# Substitutions in an antibody Fv against Bacteroidota cytochrome c

Target, cytochrome c from Bacteroidota: MERGAIIYKDFCNQCHRPTGKGIGRSFPPLAGSDYLMNKRTESIRGVKYGQQGEIVVNGKIYNGVMAPMGLSDQEVVDVMNYVMNSWGNEQDEIVTLEEVSSITKE

Starting Fv, with each chain numbered sequentially: VH: QVQLVQSGAEVKKPGASVKVSCKASGYTFSRHMIHWVRQAPGQGLEWMGWIFPRIGQTNYAQKVQGRVTMTADTSTSTAYMDLRSLRSDDTAVYYCARINDETGIDVWGQGTTVTVSS VL: DIVMTQTPLSLSVTPGQPASISCKSSQSLVERFGITFLYWYLQKPGQPPQLLIYEASKRYSGVPDRFSGSGSGTDFTLKISRVEAEDVGIYYCMQYFDLPITFGQGTKVEIK

All structures and binding effects described here are predicted by computation, and none has been measured.

## Charged and aromatic positions in CDR-H2, CDR-H3 and CDR-L1

Step 1, heavy-chain R54Q, leaves predicted binding unchanged. The CDR-H2 arginine lies against target D10 and F11 and forms a salt bridge with D10, whereas glutamine keeps only the F11 contact. The salt bridge therefore seems dispensable. The starting design remains the incumbent.

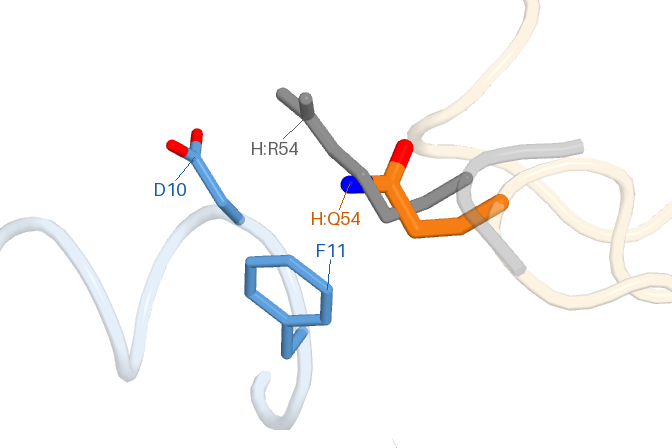
Heavy-chain R54Q beside target D10 and F11, with the old side chain gray, the new one orange and target residues blue. Only one of the repeated predictions is pictured each time, with dashes for its possible hydrogen bonds; the text counts only contacts that most of the models share.

Step 2 combines heavy-chain D101Y with light-chain F33L, and the modelled interaction holds level. In CDR-H3, tyrosine trades a hydrogen bond to target N13 for added contact with Q14 and R17. In CDR-L1, leucine touches target K21 but no longer reaches P29. Gains and losses may cancel, and neither substitution is kept.

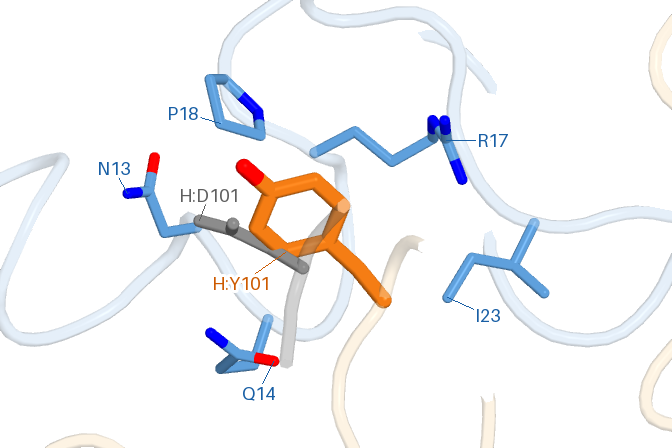
Heavy-chain D101Y with target N13, Q14, R17 and P18.

Step 3, light-chain R32D, gives a better predicted binder and becomes the incumbent. Arginine rests against target N58, while aspartate instead forms a salt bridge with target K60. Replacing a positive charge with a negative one near this lysine plausibly explains the gain.

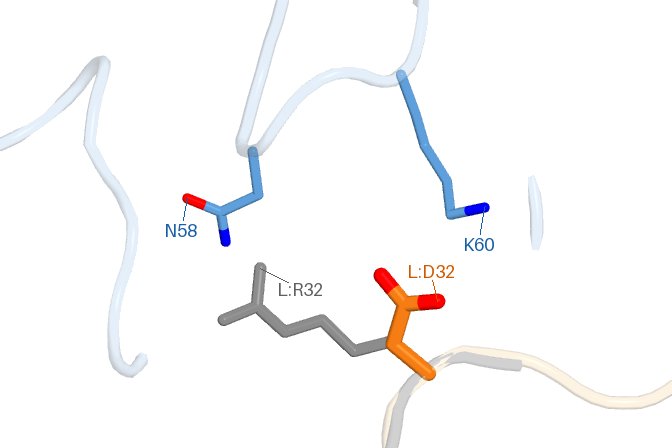
Light-chain R32D with target N58 and K60.

In step 4, heavy-chain Q57N with light-chain F33Y, predicted binding is weaker and the incumbent stands. The shorter asparagine still touches target A67 but loses glutamine's hydrogen bonds to the V65 and A67 backbone. Tyrosine exchanges contact with target P29 for a hydrogen bond to the A31 backbone. Either substitution could be responsible.

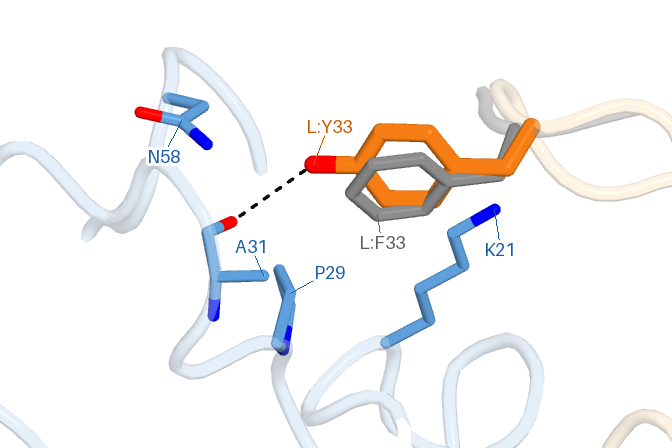
Light-chain F33Y with target K21, P29 and A31.

Step 5 pairs heavy-chain R54Q with light-chain E31D, and the modelled interaction gets stronger, so both are carried forward. Glutamine gives up the salt bridge but here stays against both target D10 and F11. Light-chain position 31 only grazes the target, at G24 before and K21 after. These contacts do not readily explain the improvement.

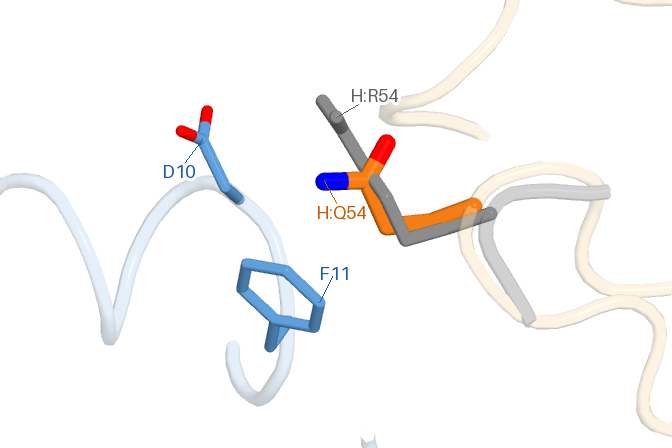
Heavy-chain R54Q with target D10 and F11.

## Heavy-chain loops around the target helix

With heavy-chain H32Y/Q57N in step 6, predicted binding is about the same, and the pair is set aside. Tyrosine in CDR-H1 settles against target Q14, which histidine scarcely reaches, while asparagine again forfeits the bonds to the target backbone. That loss may be minor, or the tyrosine may offset it.

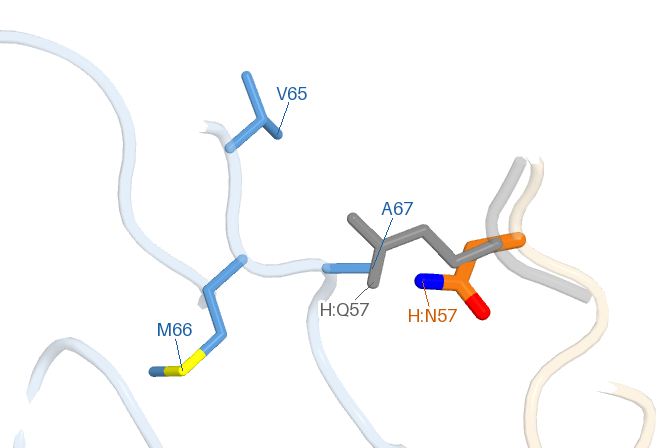
Heavy-chain Q57N with target V65, M66 and A67.

Step 7, heavy-chain R31Y with light-chain F33M, is predicted to diminish binding and is not kept. Despite lying near the like charge of target K9, arginine forms a salt bridge with D10 and bonds through its own backbone to Q14. Tyrosine merely leans on D10. Methionine loses target P29, as leucine does in step 2 at no net cost, so suspicion falls tentatively on R31Y.

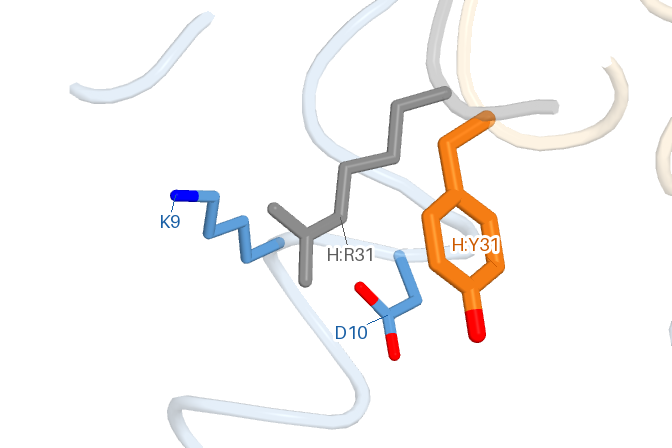
Heavy-chain R31Y with target K9 and D10.

Step 8 introduces heavy-chain I99Q/D101S, and predicted binding is improved, making this the incumbent. Isoleucine hardly meets target Q14, whereas glutamine hydrogen-bonds to its backbone. Serine drops aspartate's bond to target N13 but preserves the R17 and P18 contacts. Heavy-chain Q54 and light-chain F97 also gain bonds to the target backbone. Better pairing of backbone polar groups may underlie the gain, although the two CDR-H3 substitutions cannot be separated.

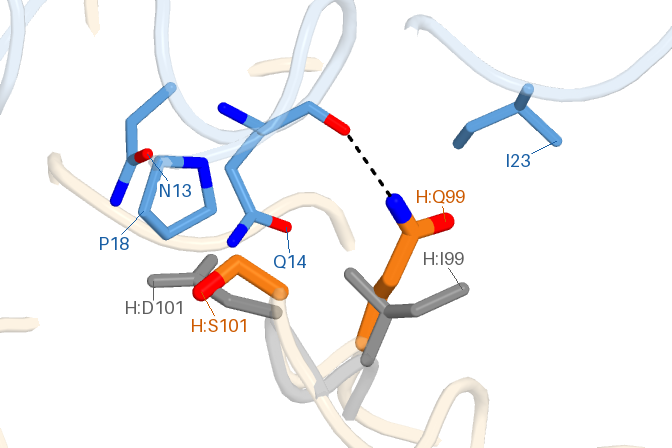
Heavy-chain I99Q/D101S with target N13, Q14 and P18.

Step 9, heavy-chain Q54R, makes no appreciable difference to predicted binding, and glutamine stays. Arginine restores the salt bridge to target D10 in place of a hydrogen bond to that residue's backbone. As in step 1, the two side chains appear interchangeable, which indirectly suggests that light-chain E31D contributes in step 5.

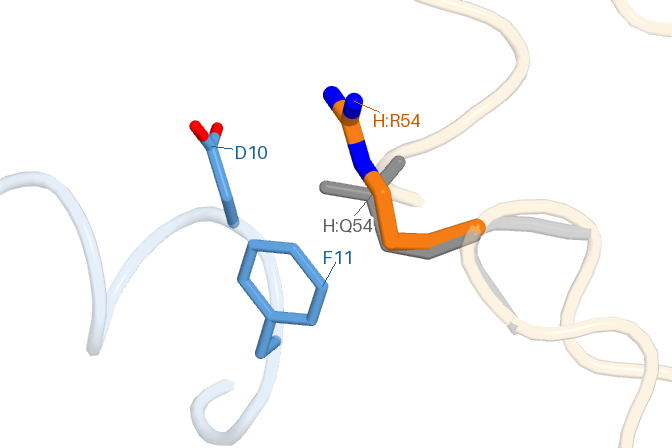
Heavy-chain Q54R with target D10 and F11.

Heavy-chain F52T/Q57V, in step 10, yields a far poorer predicted binder and is discarded. The phenylalanine ring lies against target F11 and Q14, but the small threonine only brushes Q14. Valine retains contact with target A67 yet has no side-chain amide to bond with the backbone. Nearby, heavy-chain Q54 loses target D10, suggesting a wider loosening of CDR-H2.

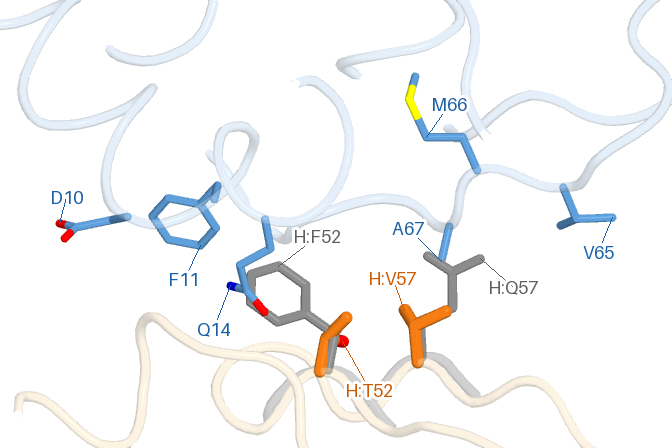
Heavy-chain F52T/Q57V with target F11, Q14, V65 and A67.

## Light-chain contacts with the target loop, and CDR-H1 and CDR-H2

In step 11, light-chain I35L/F97L, the modelled interaction gets weaker and the incumbent is retained. Either residue at position 35 touches target K21. In CDR-L3, leucine keeps the contact with target G24 and the backbone pairing with R25, but loses the packing against R25 and the bonds to S26. The broad aromatic ring probably seats this loop better.

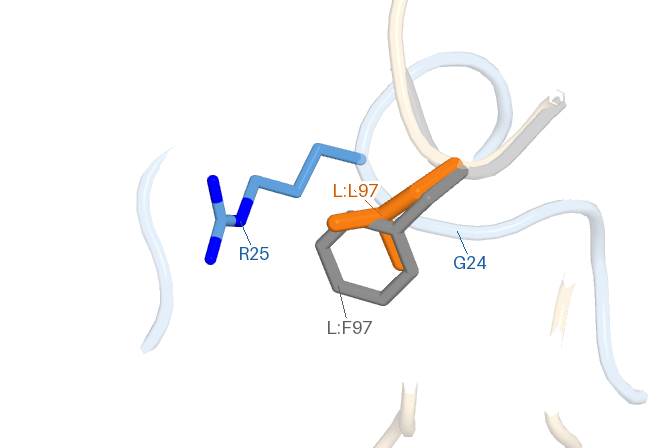
Light-chain F97L with target G24 and R25.

Step 12 makes heavy-chain M33A/Q54G, and predicted binding is greatly reduced, so neither is adopted. Methionine fits against target Q14 and bonds to it through the main chain, while alanine is left almost out of reach. Glycine loses glutamine's hold on target D10 and F11. Shortening both side chains likely removes too much contact with the helix.

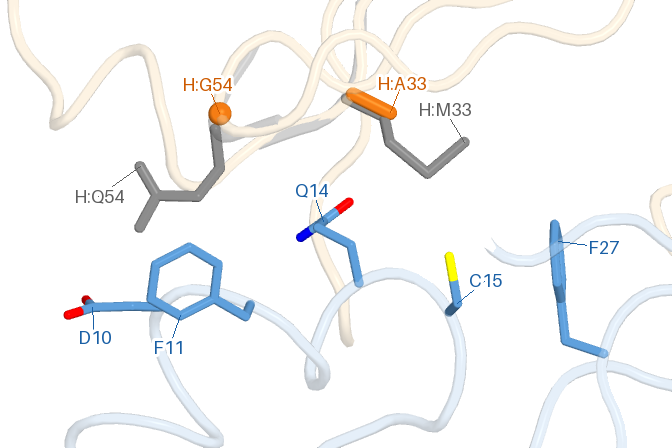
Heavy-chain M33A/Q54G with target D10, F11 and Q14.

Step 13, heavy-chain I55W with light-chain E55D, produces a poorer predicted binder and is dropped. Tryptophan meets target F11 and M69 just as isoleucine does, so its bulk finds no new partner, and heavy-chain Q54 loses its bond to the target backbone. Aspartate appears too short to sustain glutamate's salt bridge with target R17. Both changes may contribute.

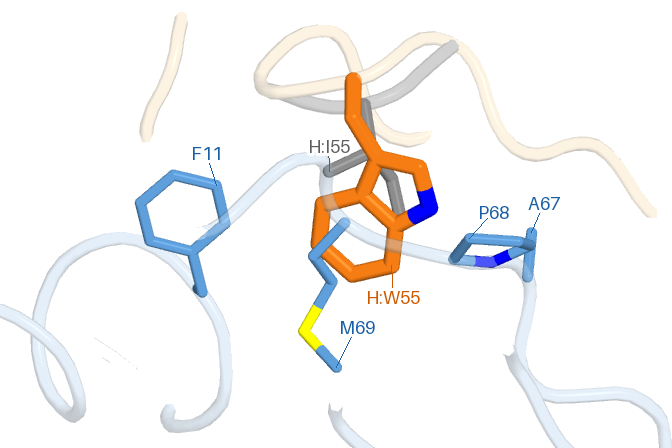
Heavy-chain I55W with target F11 and M69.

For step 14, heavy-chain H32Y with light-chain L99F, predicted binding is essentially unchanged, and the incumbent stays. Tyrosine again adds contact with target Q14. Phenylalanine extends to target F27 and still touches S26, but the hydrogen bond from the binder's backbone to S26 disappears. The extra packing brings no evident net benefit.

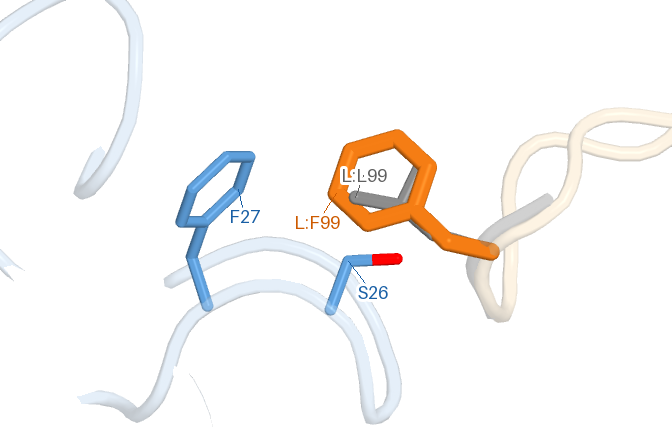
Light-chain L99F with target S26 and F27.

Step 15, light-chain I35L/D98E, leaves the modelled interaction much as it was and is not carried forward. Leucine maintains contact with target K21, while glutamate largely gives up aspartate's contact with R25. Tolerance of I35L here points to F97L as the likelier liability in step 11.

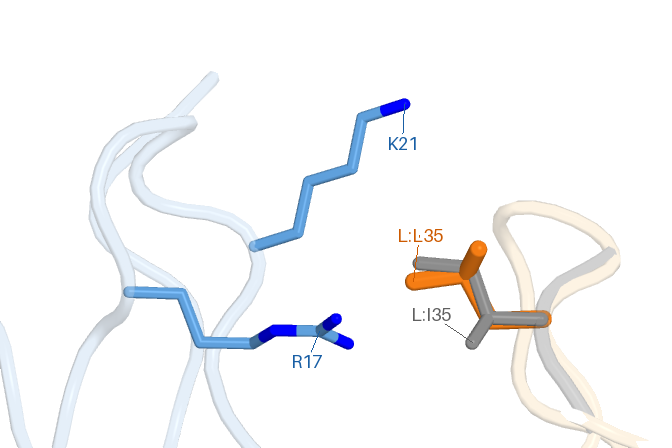
Light-chain I35L with target R17 and K21.

Step 16, heavy-chain H32L, is predicted neither to boost nor to diminish binding, and histidine is retained. Leucine makes fuller contact with target Q14, as do heavy-chain Q99 and S101, while light-chain F97 loses its backbone pairing with target S26. As with tyrosine, added contact at this position seems to offer little.

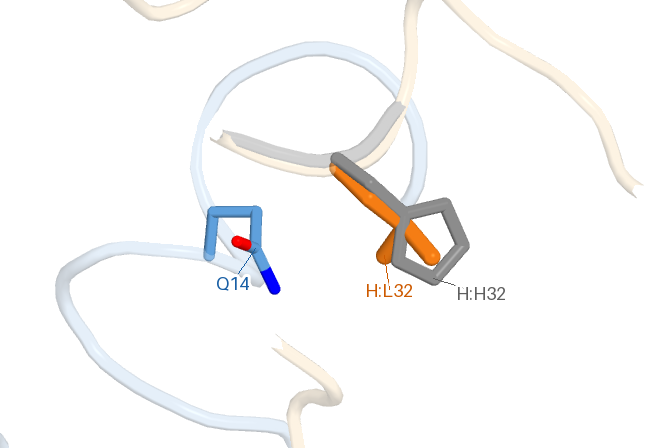
Heavy-chain H32L with target Q14.

## The whole interface

The best design is the incumbent from step 8, carrying heavy-chain R54Q/I99Q/D101S and light-chain E31D/R32D. Its predicted binding is far stronger than that of the start, and its interface is modelled with moderate confidence.

Final Fv: VH: QVQLVQSGAEVKKPGASVKVSCKASGYTFSRHMIHWVRQAPGQGLEWMGWIFPQIGQTNYAQKVQGRVTMTADTSTSTAYMDLRSLRSDDTAVYYCARQNSETGIDVWGQGTTVTVSS VL: DIVMTQTPLSLSVTPGQPASISCKSSQSLVDDFGITFLYWYLQKPGQPPQLLIYEASKRYSGVPDRFSGSGSGTDFTLKISRVEAEDVGIYYCMQYFDLPITFGQGTKVEIK

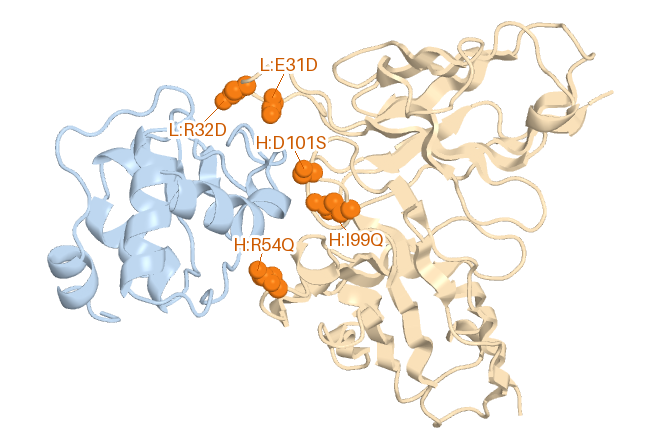
The final complex, with the target pale blue, the binder pale orange and side chains that differ from the start as orange spheres.

Around the target helix, the predictions favor substantial heavy-chain side chains: aromatic F52 against target F11 and Q14, flexible M33 against Q14, aliphatic I55 against F11 and M69, and positive R31 opposite D10. Heavy-chain glutamines at 57 and 99 supply hydrogen bonds to the target backbone, while position 54 accepts glutamine or arginine.

In the light chain, the predictions favor acidic residues that reach the target's basic ones, most clearly D32 opposite target K60 and probably E55 opposite target R17. An aromatic ring at light-chain 97 appears to suit the target loop from G24 to S26.

The models argue against arginine at light-chain 32 and, on the evidence of paired substitutions only, against shortening light-chain 55 or 97 or enlarging heavy-chain 55. Above all, they disfavor shrinking heavy-chain 52 with 57, or 33 with 54, the combinations that cause the largest predicted losses.